An arginine on a loop of the target, right beside a glutamate, puts opposite charges next to each other where the binder sits. The target is a DUF488 domain-containing protein from Pseudomonadota, and the binder is a nanobody. Structures and binding outcomes here all come from computer prediction, and none has been measured experimentally.

The target: MIDTLYTTGGYGYSQNTFFDRLEANGVDALVDIRQRRGMRGRQYSFLNSTALQAELLGRGIAYLYLKELSPTTAVRDAQKRQDLSSGVAKRKREILSCEFIAAYSENVLVNLNPEDVWAKILSYKRPCFFCVEAAERACHRSLVTDWLTNYRQTPVIHIQGR

The starting nanobody: QVQLVESGGGSVQPGESLRLSCQASGRPVSELSVAWYRQAPGKQRELVARIKTGGSTEYGDSAWGRFTISRDNTRNTVYLQMTSLNVEDTAVYYCNGYDFFIGGRWGLAEYWGRGTQVTVSS

Modelled complex:
Amino acid sequence: MIDTLYTTGGYGYSQNTFFDRLEANGVDALVDIRQRRGMRGRQYSFLNSTALQAELLGRGIAYLYLKELSPTTAVRDAQKRQDLSSGVAKRKREILSCEFIAAYSENVLVNLNPEDVWAKILSYKRPCFFCVEAAERACHRSLVTDWLTNYRQTPVIHIQGR
Amino acid sequence: QVQLVESGGGSVQPGESLRLSCQASGRPVSELSVAWYRQAPGKQRELVARIKTGGSTEYGDSAWGRFTISRDNTRNTVYLQMTSLNVEDTAVYYCNGYDFFIGGRWGLAEYWGRGTQVTVSS
């Protein structure tokens, strides 16, 4: 039975600190909700899908990929346009744009049943939703937990890089 | 004009408790997702706790188990009860009010207080 939903970003972590924080919180499944699971450059290569899954396995943390919760390309492009017009780099964004939130809700969440997503994670005690942005409000992971907890009340804890 | 005013900060010793208050004006606090964020020198602002319009709560991992957020609609105030404080809790604590859905449409209303200092030292 699930006792807590977690979220985490990736930016701002080293490899060791990222996985150590998952373990310290007792996370037993990482739920990857990214459209693309590759990272450019060496700094965050530990978040590339193959490397990520290998390290999680070694730490006894399950990996789930729920691509249906990822933003579509059009949804991601809406956020890119807002970031460019405001001069904010993706890694430094603190909050999603209203355009992204509307597009994500209307094109992704409306087409899903939260009961079906709950069913996929119910065997875990502390599943953690993952996308790369540092701030929980800078990526769709907070929209996912809001959507799930509006359906079924569950505590939410945001793991944050420090 | 919505305003959020923090109070209750101060200096305490490790292991002690402190309660922060965020008083809203210009709009009922029950219509906002209200959060406490904190920022220590040289660090990024991080979520401490949030209470959503429906009353459900979320916590940052550093606060979970030690801090409690609550709301008093009659006083239009959100509280952060902090217990078992340690030196790593030293920061400026900010009240944030937030709503993504305004008048039947997706939109953003976001408000920040000026902050209240919490210092934990022996």

Numbering is sequential along each chain, not an antibody scheme. The charged pair is target R137 and E136. The binder's CDR2 also runs along a target strand at V156 to H158, while CDR3 reaches a target helix around I101. Each step edits the best design so far, the incumbent.

## Step 1: Along CDR2

Binder K52 forms a salt bridge with target D146, E58 lies against target V156 and hydrogen bonds to H158, and Y59 pairs its backbone with that strand. What happens with K52->R, E58->Y and Y59->P?

Predicted binding is far weaker, and the model cannot place the binder reliably. Proline has no amide hydrogen for strand pairing, making it a suspect, but the three edits cannot be separated.

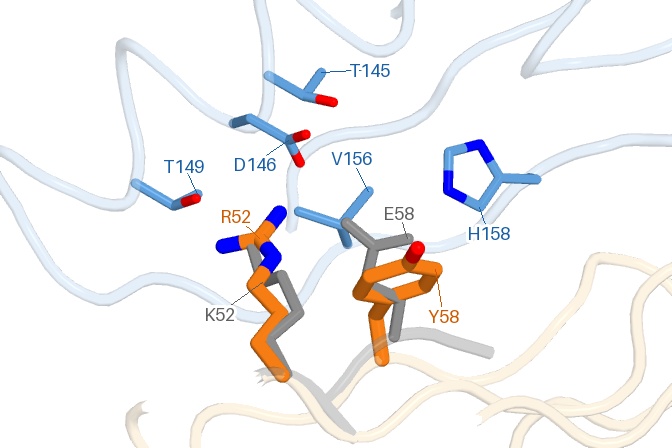
E58->Y and K52->R laid onto the earlier pose near target D146, V156 and H158, with old side chains gray, new ones orange and target residues blue. Each close-up shows one of several predicted models, with close polar atoms joined by dashes; the description keeps to bonds found in a majority of the models.

## Step 2: Position 107

G107 in CDR3 only grazes target C98. What does G107->T do?

The variant is predicted to bind better and becomes the incumbent. Threonine makes hardly more contact, but binder F100 now packs against C98. Replacing a flexible glycine with a branched residue may steady the loop.

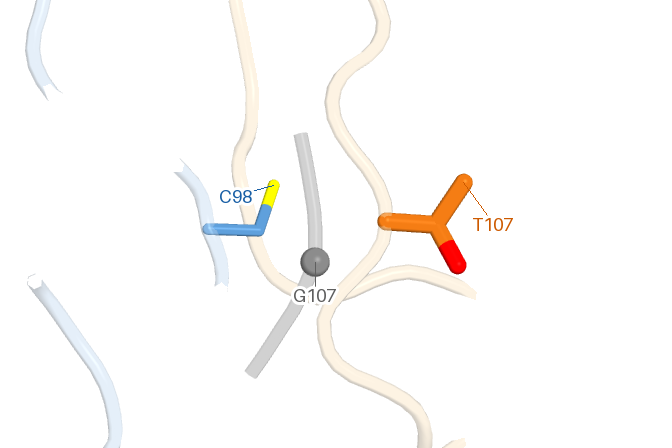
G107->T beside target C98.

## Step 3: Position 50

R50 in CDR2 forms a salt bridge with target E136 and lies against R137, despite their like charges. How does R50->H fare?

It scores far below the incumbent, with no dependable pose. Histidine is shorter and mostly neutral, so it probably cannot maintain the bridge.

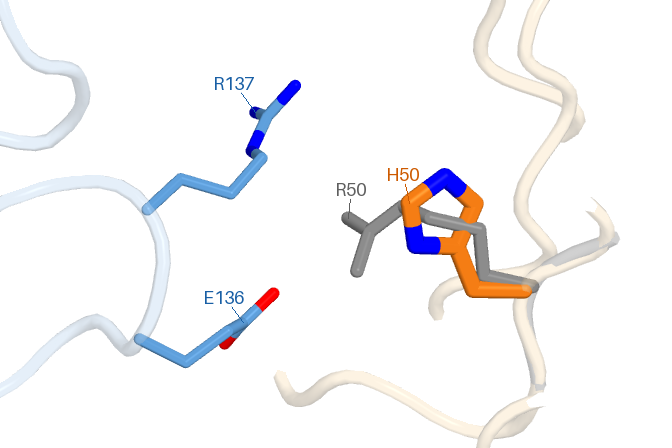
R50->H laid onto the earlier pose, with target E136 and R137.

## Step 4: Positions 58, 98 and 100

Binder E58 sits on the target strand. In CDR3, Y98 rests against target R137, and F100 against target I95, C98 and I101. What follows from E58->L, Y98->G and F100->L?

This is a much poorer predicted binder, and its placement is uncertain. Losing a hydrogen-bonding group and two aromatic rings at once leaves several possible causes.

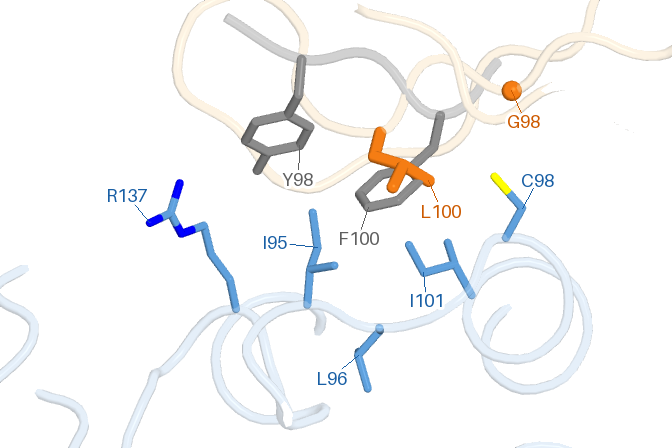
F100->L and Y98->G, with target I95, C98, I101 and R137.

## Step 5: Position 58

E58 packs against target V156 and H158 and hydrogen bonds to the latter, but sits near the like charge of target D146. What does E58->A do alone?

Predicted binding is much weaker, again without a settled pose. The glutamate's packing and hydrogen bond apparently outweigh any repulsion from D146.

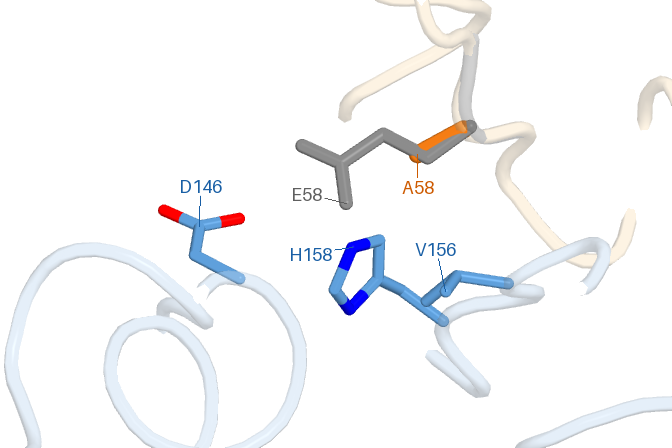
E58->A laid onto the earlier pose, with target D146, V156 and H158.

## Step 6: Positions 57, 96 and 100

T57 in CDR2 brushes target V156. In CDR3, N96 hydrogen bonds to target R137, and F100 covers target I95, C98 and I101. What about T57->S, N96->D and F100->I?

The variant is predicted to bind far better, and all three edits enter the incumbent. D96 turns the hydrogen bond into a salt bridge with R137, I100 packs on I101 alone, and S57 still brushes V156. Framework D61 also regains a hydrogen bond to the backbone of target Q160. The new charge pair is a plausible explanation, though no edit is tested separately.

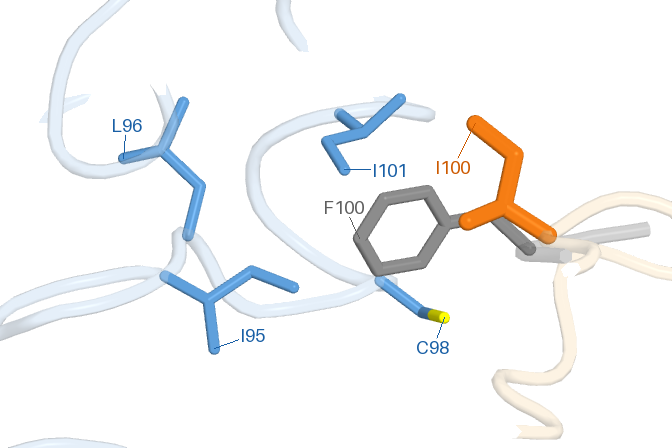
F100->I, with target I95, L96, C98 and I101.

## Step 7: Position 108

L108 in CDR3 now leans on target I95. What comes of L108->P?

It scores below the incumbent. Proline contacts target C98 instead, and binder D61 gains a hydrogen bond to target N25. These seem not to repay the lost leucine packing, and proline may also constrain the loop awkwardly.

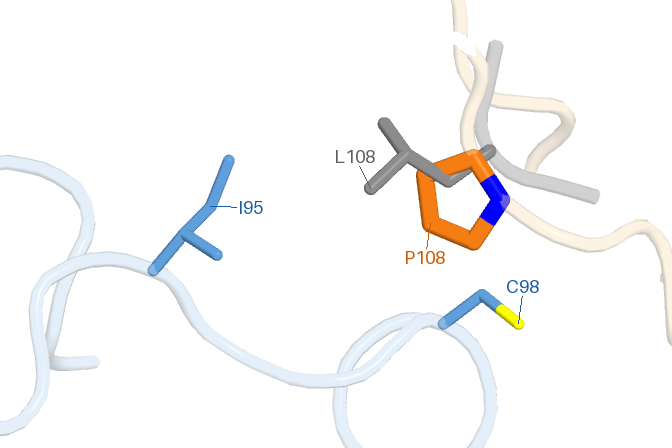
L108->P, with target I95 and C98.

## Step 8: Position 106

W106 in CDR3 lies across target I101, A102 and S105 and hydrogen bonds to target E106. How does the design respond to W106->G?

It is predicted to bind far worse. Glycine just grazes target C98, and framework Y37 loses its hydrogen bond to target E136. The broad ring probably anchors CDR3 on the helix, with effects reaching beyond its own contacts.

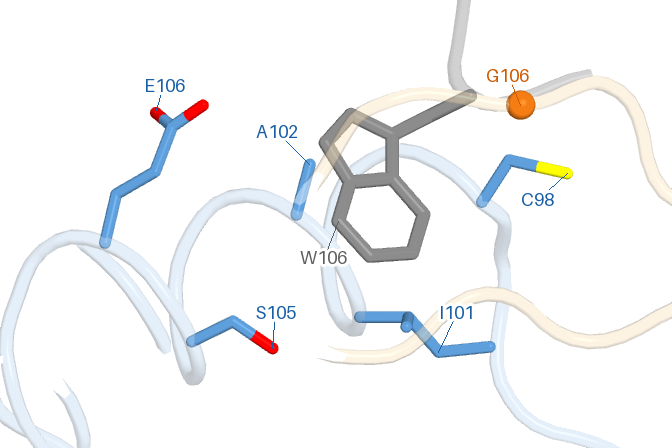
W106->G, with target C98, I101, A102, S105 and E106.

## Step 9: Position 59

Binder Y59 hydrogen bonds to target V156 and H158, backbone to backbone. Does Y59->S make a difference?

The variant scores far below the incumbent. The backbone bonds persist, although binder R50 no longer packs against target R137. The contacts hardly explain so large a drop; perhaps the ring supports the binder's own structure.

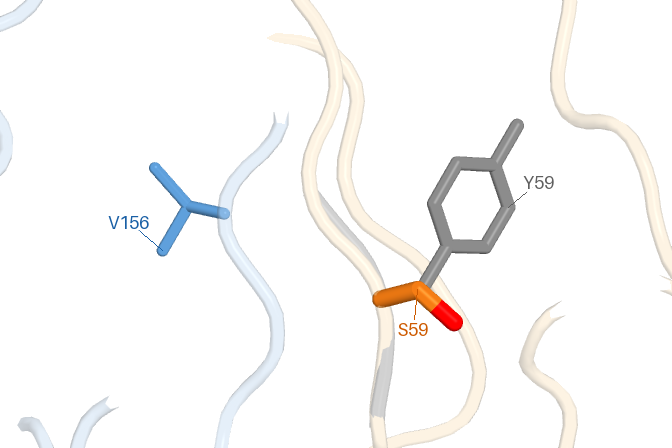
Y59->S beside target V156.

## Step 10: Position 50 again

Binder R50 still bridges to target E136 and lies against R137, now with binder D96 also engaging R137. How does R50->H do in this setting?

It is again a far poorer predicted binder. This time there is a pose to inspect: histidine makes no lasting target contact, and binder D61 loses its bond to the target Q160 backbone. That supports a need for arginine's reach and charge.

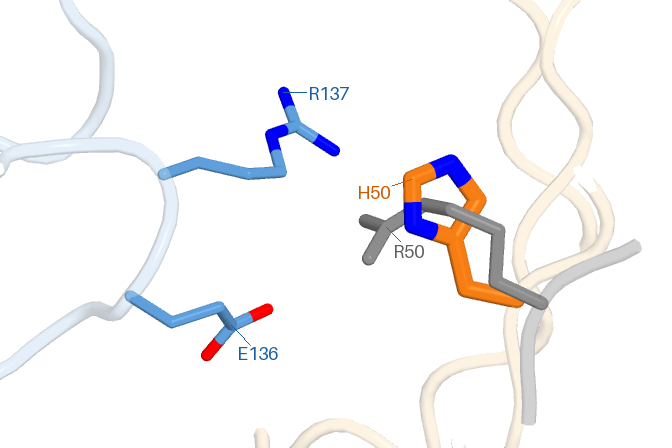
R50->H, with target E136 and R137.

## Step 11: Positions 56, 58 and 98

S56 in CDR2 skims target Q153, binder E58 holds target V156 and H158, and binder Y98 now only skims R137. Where do S56->Y, E58->H and Y98->E lead?

Predicted binding is far weaker, with no convincing pose. Every variant lacking E58 has behaved this way, although the other two edits could contribute here.

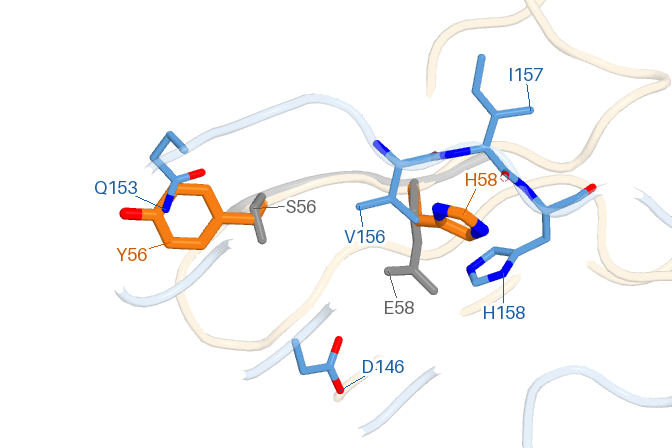
E58->H and S56->Y laid onto the earlier pose, with target D146, Q153, V156 and H158.

## Step 12: Position 106 again

Binder W106 spans target I101, A102 and S105 and bonds to target E106. What happens with a small hydrophobic side chain, W106->V?

The variant is predicted to bind worse, though the loss is milder than with glycine. Valine packs on target C98 and E99 instead, and binder D61 loses its bond to target Q160. Some packing seems better than almost none, but valine lacks the ring's breadth and hydrogen-bond donor.

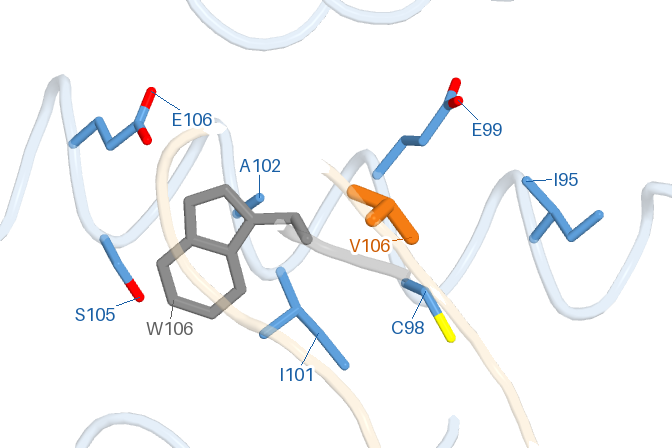
W106->V, with target C98, E99, I101, A102, S105 and E106.

## Step 13: Positions 56, 98 and 107

Binder S56, Y98 and T107 make only glancing contact with target Q153, R137 and C98, respectively. What is the effect of S56->I, Y98->H and T107->K?

The combination scores below the incumbent. I56 packs on Q153, H98 has no consistent target contact, and K107 still grazes C98. The added packing does not yield a net gain, and these contacts do not single out a cause.

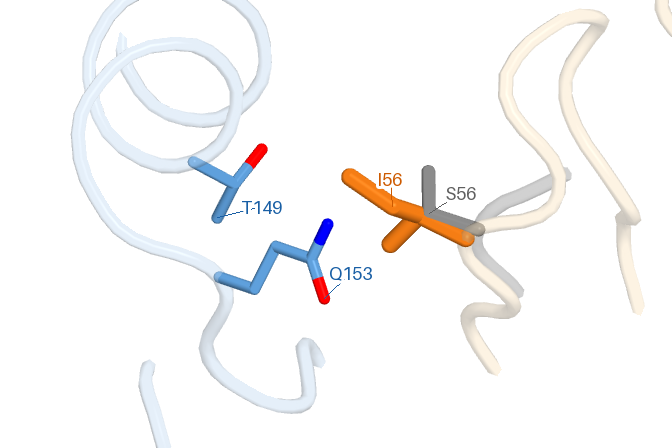
S56->I, with target T149 and Q153.

## Step 14: Positions 59, 107 and 110

Binder Y59 pairs with the target strand, T107 grazes target C98, and E110 in CDR3 forms a salt bridge with target R137. How do Y59->T, T107->Q and E110->D fare?

They give a much poorer predicted binder. All those contacts survive, so they do not explain the result. The earlier serine variant makes the missing tyrosine a suspect, without clearing the other edits.

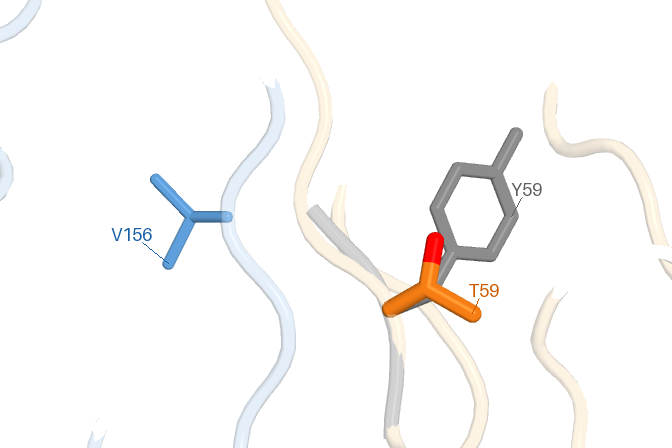
Y59->T beside target V156.

## Step 15: Position 109

A109 in CDR3 has no regular contact with the target. Does A109->I matter?

Predicted binding is weaker. Isoleucine also stays off the target, while binder D61 gains a hydrogen bond to target N25. The contacts offer no explanation, though extra bulk might disturb the loop.

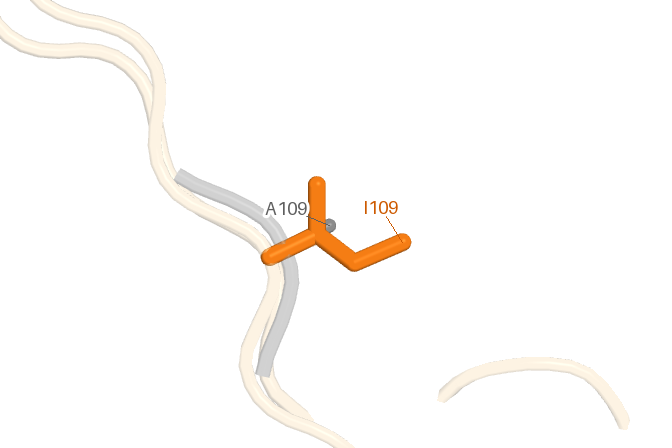
A109->I, with no target residue close enough to be drawn.

## Step 16: Positions 31, 57 and 100

E31 in CDR1 makes no stable target contact, binder S57 brushes target V156, and binder I100 packs on target I101. What results from E31->L with two reversions, S57->T and I100->F?

The variant is predicted to bind far worse and has no reliable pose. D96 is retained, so it does not ensure a good prediction by itself. Since earlier designs dock with T57 and F100, the cause may be L31 or the combination.

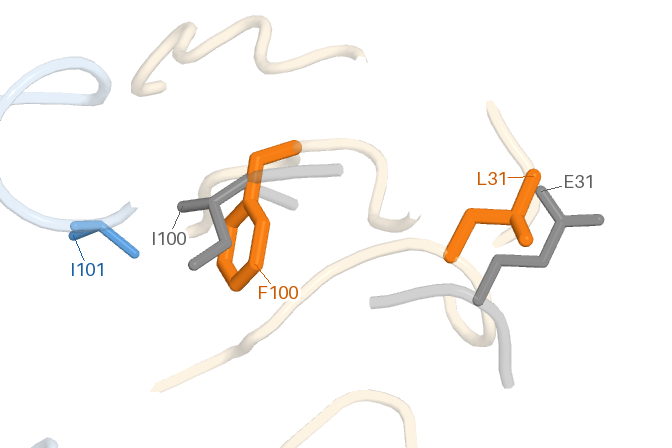
I100->F and E31->L, with target I101.

## What this target wants

The best design is the incumbent from step 6, carrying T57->S, N96->D, F100->I and G107->T. It is predicted to bind far better than the start, with a confidently modelled interface.

Its sequence: QVQLVESGGGSVQPGESLRLSCQASGRPVSELSVAWYRQAPGKQRELVARIKTGGSSEYGDSAWGRFTISRDNTRNTVYLQMTSLNVEDTAVYYCDGYDIFIGGRWTLAEYWGRGTQVTVSS

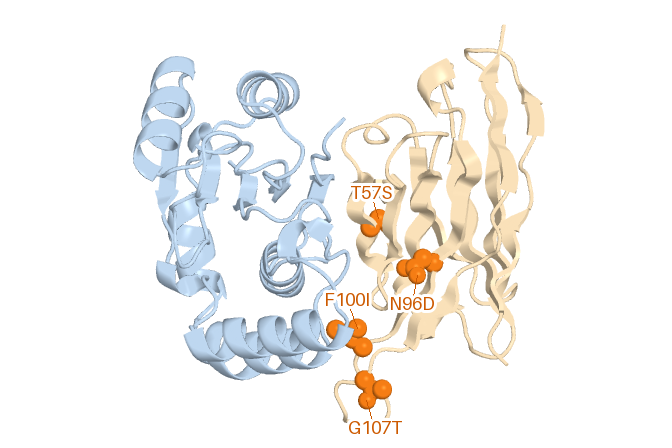
The whole final complex, with the target pale blue, the binder pale orange and side chains that differ from the start as orange spheres.

The predictions favor matching both charges of the target loop: binder R50 for target E136, and acidic D96 and E110 for target R137, with binder Y37 hydrogen bonding to both target residues. Binder R45, K52 and D61 add salt bridges to target E94, D146 and R21, though none is tested alone.

Along the target strand, they favor glutamate at binder position 58 and tyrosine at 59, with framework L47 and W64 packing nearby. On the helix side, they favor the broad ring of binder W106, leucine at 108 against target I95, and threonine over glycine at 107. Binder I100 fits against target I101, though its benefit is seen only together with S57 and D96.

The edits to avoid, by these predictions, are histidine at binder position 50, replacement of E58, smaller side chains at 59 or 106, proline at 108 and a bulkier isoleucine at 109.